# Antibody Fv variants against a PPOX class oxidoreductase

The target was a TIGR03667 family PPOX class F420-dependent oxidoreductase from Actinomycetes.

Target sequence: MTFEMTDQVLRRLTDDTLVWLTTVTPSGRPAPRLVWFMWLDGASDPSQDAARLAPSRSACLIYSQPGAAKLRHIAVNDRVTLNFNSNELGGDAIVLAGRAELVPDAPSAAEVPGLLAKYAEMLAAIGMTAEHFTGTYTVAMRVIPDHAWTVSA

Starting Fv, with heavy and light chains each numbered sequentially: VH: QVQLQQSGPRLVRPSQTLSLTCAISGDSVDSRLLGWSWIRQSPSRGLEWLGRTLPAFDGFNDYAVSVKSRITVNPDTSRNQFTLQLNSVTPEDTALYYCARYRLDDGLFYLDYWGQGTLVTVSS VL: QSALTQPASVSGSPGQSITISCTGTSSNIGANNYVSWYQQHPDKAPKVLLYDVSTRLSGVSSRFSGSKSGNTASLTISGLQAEDQADYHCSSFVPDKGIVFGGGTKLTVL

All structures and binding changes described here were predicted computationally, and none was measured.

(1) Note on heavy D106I: predicted binding went up relative to the start. The aspartate had only grazed target A125, whereas isoleucine packed against A124 and A125, and nearby heavy L104 gained contact with target I126. These helical alanines probably suited a hydrocarbon side chain in CDR-H3 better than a charged one. This design became the incumbent.

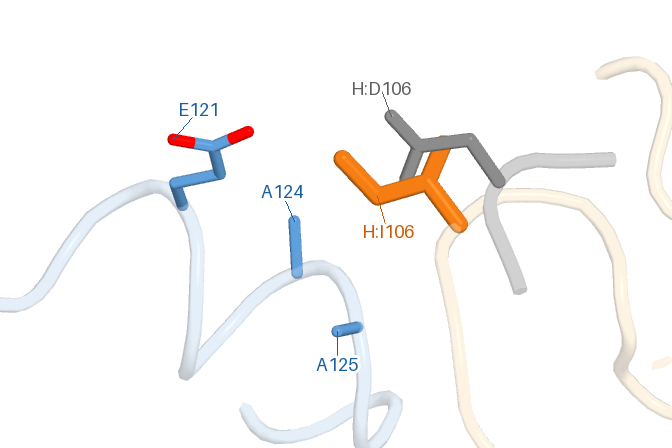
Heavy D106I beside target E121, A124 and A125, with the old side chain gray, the new one orange and target residues blue. Only one of the repeated predictions is pictured each time, with dashes for its possible hydrogen bonds; the discussion ignores those that don't recur across predictions.

(2) The heavy R32Y/R52Y/G59L variant was predicted to bind far worse than the incumbent. Heavy R32 (CDR-H1) had rested on target L18 and L34, while in CDR-H2, R52 had hydrogen-bonded to the target I126 backbone and G59 had brushed target Q65. The variant could not be placed reliably, and no single mutation could be blamed.

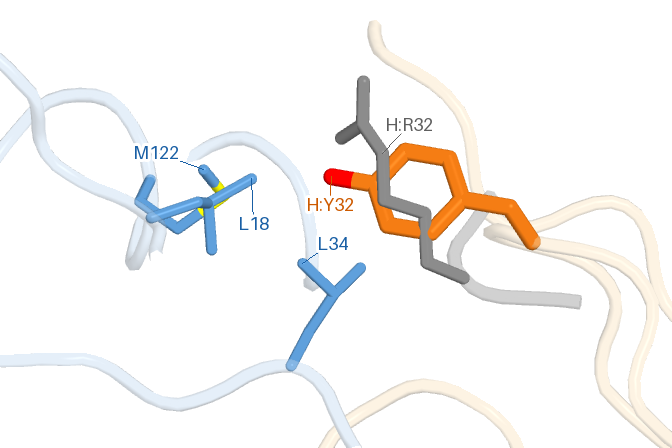
Heavy R32Y beside target L18, L34 and M122.

(3) Variant heavy F60Y behaved in the model much like the incumbent, which was retained. In CDR-H2, tyrosine kept the packing against target M128 and H132 and added a hydrogen bond to H132, but lost T136 and Y137. Light D96 lost its own bond to H132, and heavy L54 and F57 lost contact with target I126 and M122, respectively. Gain and losses may have cancelled.

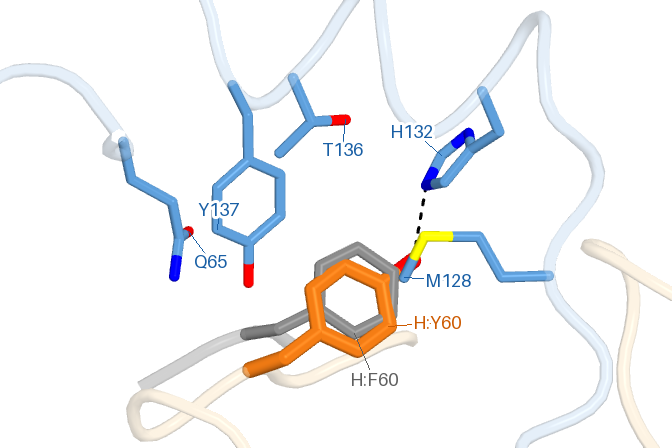
Heavy F60Y beside target M128, H132, T136 and Y137.

(4) Note on heavy R52F/I106T with light D96Y: predicted binding fell sharply, leaving no dependable pose. Light D96 (CDR-L3) had hydrogen-bonded to target G127, T129 and H132, an arrangement that bulky tyrosine might disrupt. Removal of the heavy R52 hydrogen-bond donor, or a more polar residue at heavy 106, could also have contributed.

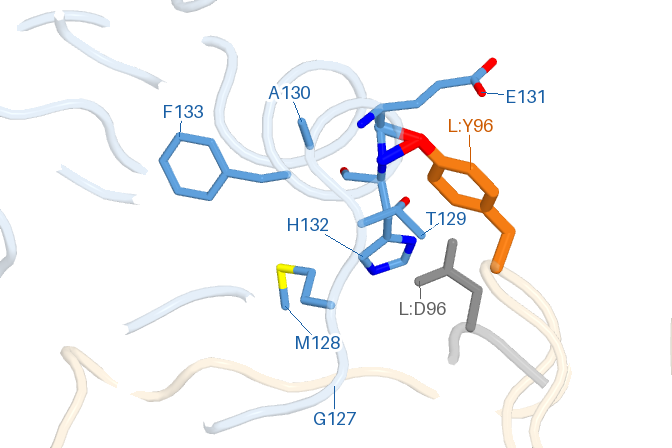
Light D96Y beside target residues G127 to F133.

(5) The heavy R52N/I106H/F109Y variant was predicted to bind much worse, and its placement was uncertain. Heavy F109 (CDR-H3) had lain against target A125, I126 and G127, along the stretch also held by heavy R52 and I106. Shortening the arginine while adding polar groups at two nonpolar contacts may have loosened this region.

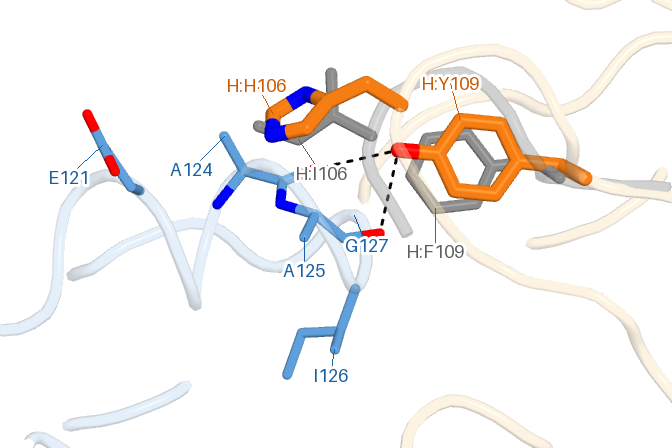
Heavy I106H/F109Y beside target A124, A125, I126 and G127.

(6) Variant heavy F60W/I106V behaved as a compromised binder in the prediction. Tryptophan kept contact with target M128, H132 and Y137 but not T136. Valine made no persistent contact where isoleucine had reached target A124 and A125. Its shorter reach was a plausible cause, although the two mutations were not separated.

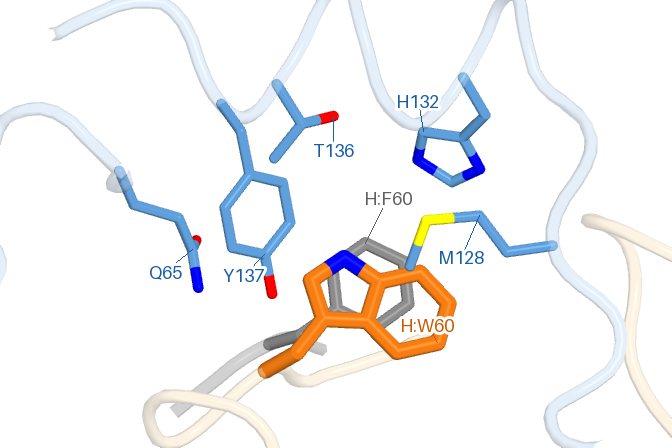
Heavy F60W beside target M128, H132, T136 and Y137.

(7) Note on heavy F109I: predicted binding dropped steeply. This mutation alone left no reliable complex. Because isoleucine is also hydrophobic, the result suggested that the flat shape of the phenyl ring mattered, either against target A125 to G127 or in supporting CDR-H3.

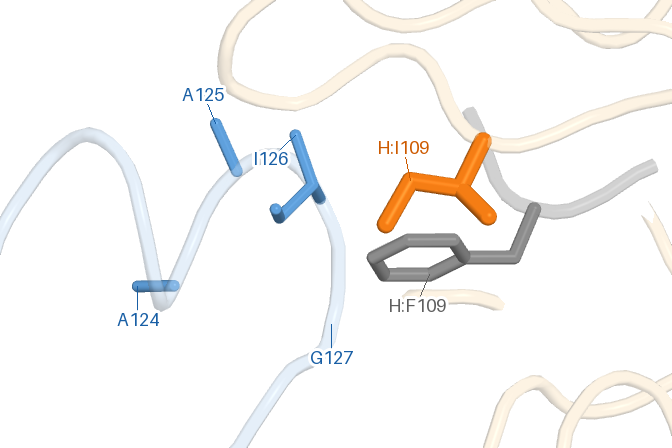
Heavy F109I beside target A124, A125, I126 and G127.

(8) The variant combining heavy F57W/D58Y and light P95L bound far worse in the model, with no trustworthy pose. In CDR-H2, F57 had packed against target W36, M122 and I126, and D58 had formed a salt bridge with target K70 and hydrogen bonds with S64 and Q65. Light P95 had made only marginal contact. Loss of the charge pair and crowding were both possible explanations.

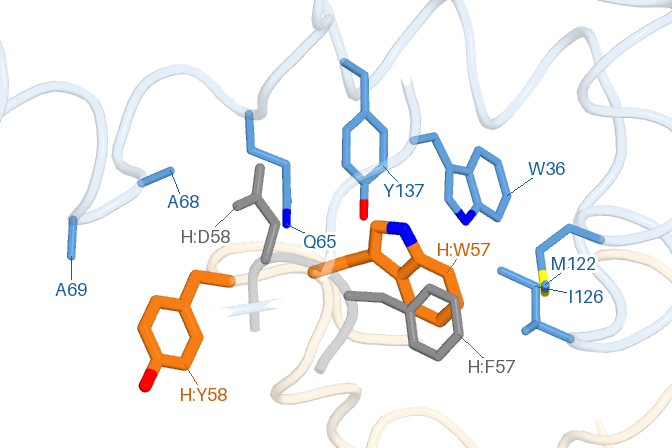
Heavy F57W/D58Y, laid onto the incumbent's pose, beside target W36, Q65, M122, I126 and Y137.

(9) Variant heavy R32N was computed to be about equivalent to the incumbent and was not adopted. Asparagine only skimmed target L18, where arginine had packed against L18 and L34. The arginine's contact with these leucines therefore seemed to contribute little.

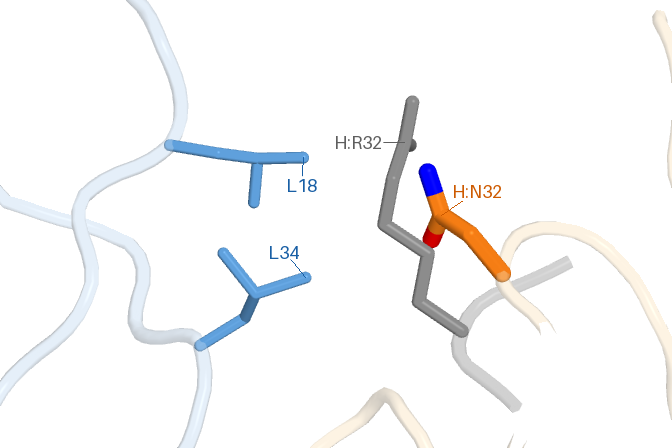
Heavy R32N beside target L18 and L34.

(10) Note on heavy R32F/F60Y/L104G: predicted binding stayed about level, and the incumbent stood. Heavy F32 contacted target L18 and M122, and heavy Y60 again bonded to target H132 in place of light D96. Glycine at heavy 104 gave up the packing against target I126. These effects may have been small or offsetting.

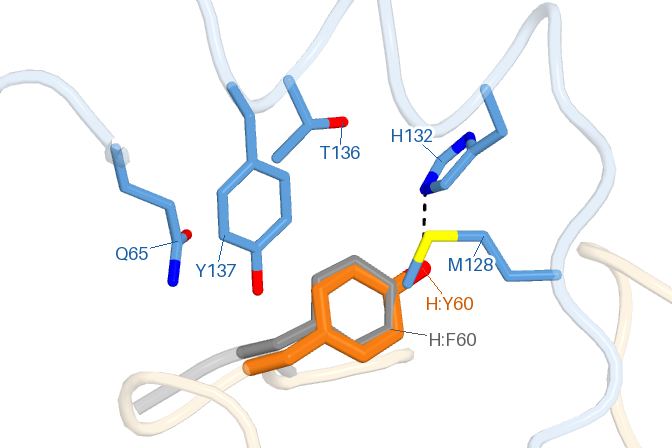
Heavy F60Y beside target Q65, M128, H132 and T136.

(11) The heavy D105L variant was predicted to bind far worse and could not be positioned with confidence. Heavy D105 (CDR-H3) had made a backbone-to-backbone hydrogen bond with target A125. Leucine could in principle do the same, so the contacts did not explain the loss.

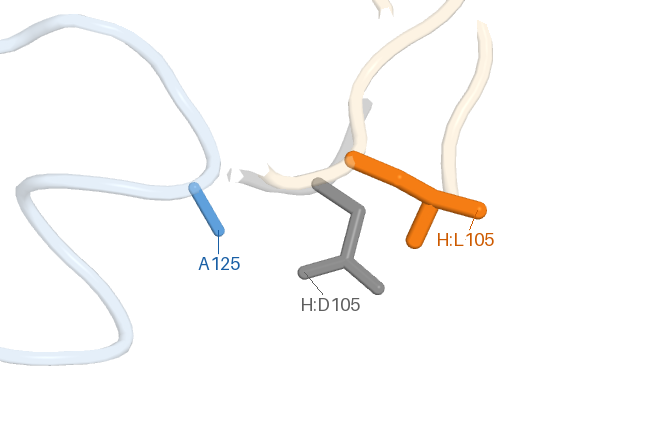
Heavy D105L beside target A125.

(12) Variant heavy F57Y/F60Y/Y102R behaved as an improved binder in the model and became the incumbent. Heavy Y102 (CDR-H3) had lacked stable contact, whereas arginine hydrogen-bonded to the backbone of target A125 and I126. Heavy Y57 kept target W36, I126 and Y137 but lost M122, and heavy Y60 took over the bond to target H132 from light D96. Arginine suits exposed carbonyls at a helix end, and heavy F60Y alone had been neutral, but the source of the gain was not isolated.

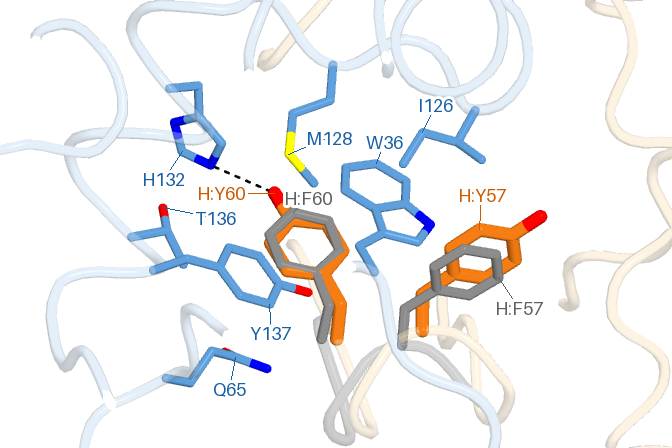
Heavy F57Y/F60Y beside target W36, I126, M128, H132 and Y137.

(13) Note on heavy D58N/Y60V/F109H: predicted binding fell far below that of the new incumbent, with no reliable pose. The mutations removed the charge facing target K70 and the ring covering M128, H132 and T136. They also made heavy 109, by now only lightly engaged, more polar. Any of these could have mattered.

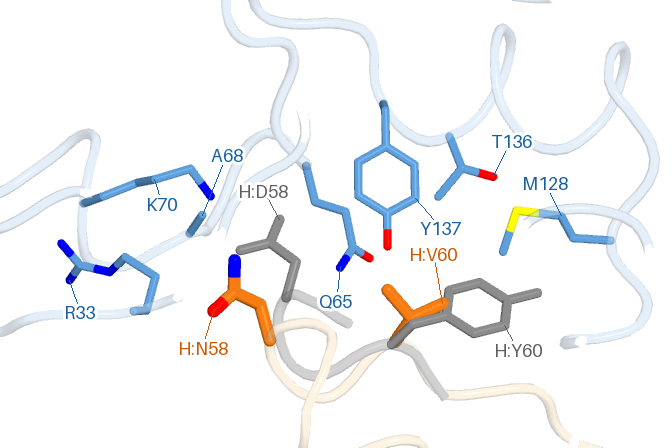
Heavy D58N/Y60V, laid onto the incumbent's pose, beside target Q65, K70, M128 and T136.

(14) The heavy R32S/Y60G/L104F variant was modelled as binding much worse, and its contacts could not be assigned. Heavy R32 and L104 had touched target L18 and I126, respectively. Since heavy 32 had tolerated a small polar residue, loss of the heavy Y60 ring or added bulk at heavy 104 seemed likelier causes.

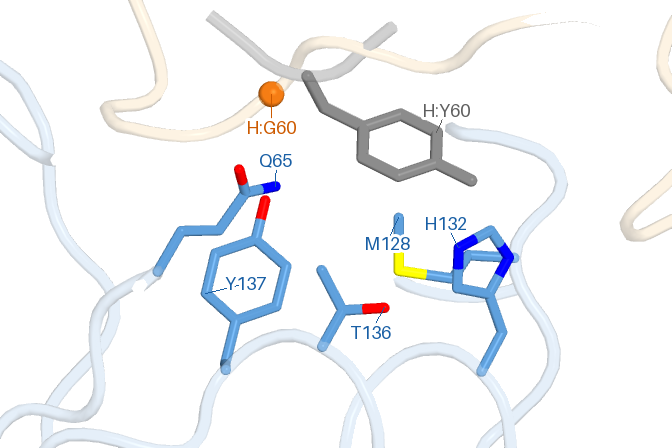
Heavy Y60G beside target M128, H132 and T136.

(15) Variant heavy R52L/F109N behaved as a severely compromised binder in the prediction, yielding no credible complex. Leucine could not reproduce the arginine's hydrogen bond to the target I126 backbone, and asparagine removed the ring whose replacement had been costly in design 7.

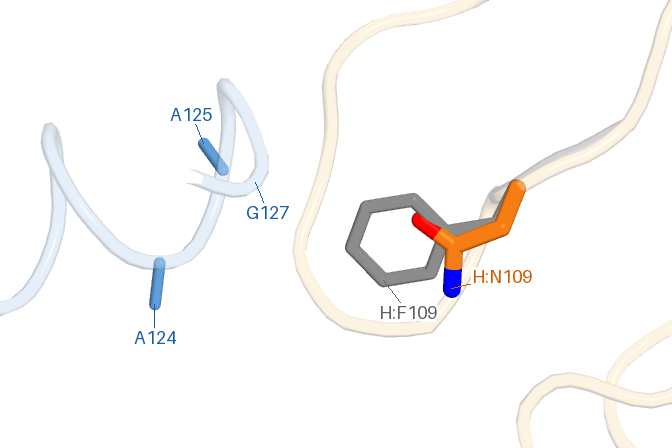
Heavy F109N, laid onto the incumbent's pose, beside target A124, A125 and G127.

(16) Note on heavy R32Q/I106V with light P95G: predicted binding went down. Heavy Q32 traded target L18 for L34, and heavy V106 kept target A125 but lost A124. Next to the new glycine, light D96 lost its backbone bond to target G127 and its packing against H132. Reduced packing and a more flexible CDR-L3 may have outweighed new contacts from heavy R52 to target G127 and heavy D58 to target Q65.

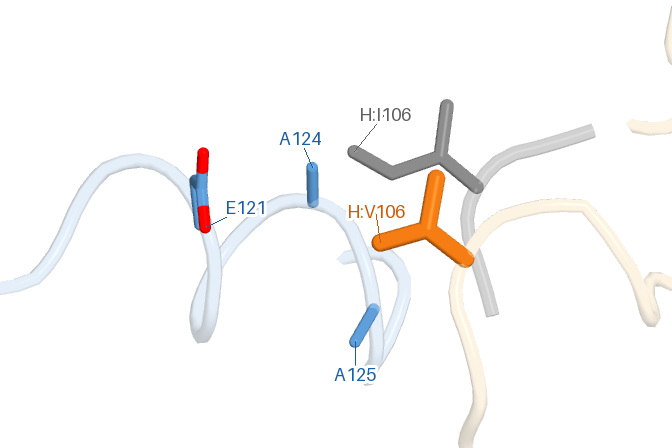
Heavy I106V beside target E121, A124 and A125.

(17) The heavy R32Y/D105E variant was predicted to bind better and became the incumbent. Where arginine had contacted only target L18, tyrosine packed against L18 and L34 and hydrogen-bonded to W36. Heavy E105, like the aspartate, just grazed target A125, and heavy Y60 gained contact with target Q65. The contacts pointed toward the tyrosine, though neither mutation was tested alone. Its acceptance here suggested that design 2 had suffered from its other mutations.

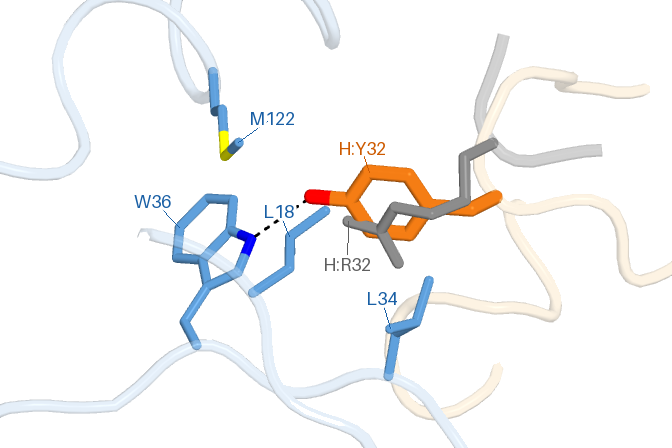
Heavy R32Y beside target L18, L34, W36 and M122.

Design 17 was the best overall, carrying heavy R32Y/F57Y/F60Y/Y102R/D105E/D106I. Its interface was modelled with confidence, and its predicted binding was far better than that of the start.

Final sequence: VH: QVQLQQSGPRLVRPSQTLSLTCAISGDSVDSYLLGWSWIRQSPSRGLEWLGRTLPAYDGYNDYAVSVKSRITVNPDTSRNQFTLQLNSVTPEDTALYYCARRRLEIGLFYLDYWGQGTLVTVSS VL: QSALTQPASVSGSPGQSITISCTGTSSNIGANNYVSWYQQHPDKAPKVLLYDVSTRLSGVSSRFSGSKSGNTASLTISGLQAEDQADYHCSSFVPDKGIVFGGGTKLTVL

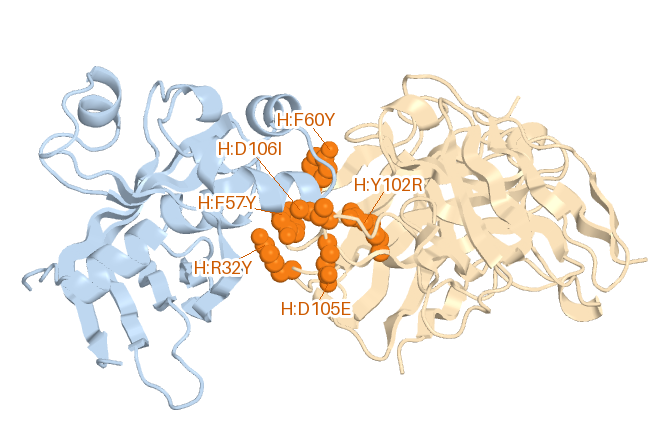
The final complex, with the target pale blue, the binder pale orange and side chains that differ from the start as orange spheres.

The predictions favored a binder that surrounded the helix end and loop at target A124 to T129. Nonpolar heavy L54, L104 and I106 covered side chains there, light F93 lay against target G127, and heavy R52, heavy R102 and light D96 hydrogen-bonded to the backbone. Alongside, the favored design had aromatic rings at heavy 57 and 60, an acid at heavy 58 facing target K70, and tyrosine at the more tolerant heavy 32.

Single mutations gave the clearest guidance, with the predictions favoring isoleucine over aspartate at heavy 106 and disfavoring isoleucine at heavy F109 and leucine at the acidic heavy 105. With less certainty, since the evidence came from combined mutations, they also argued against replacing heavy R52, heavy D58, light P95 or light D96, shortening heavy I106, or removing the ring at heavy 60.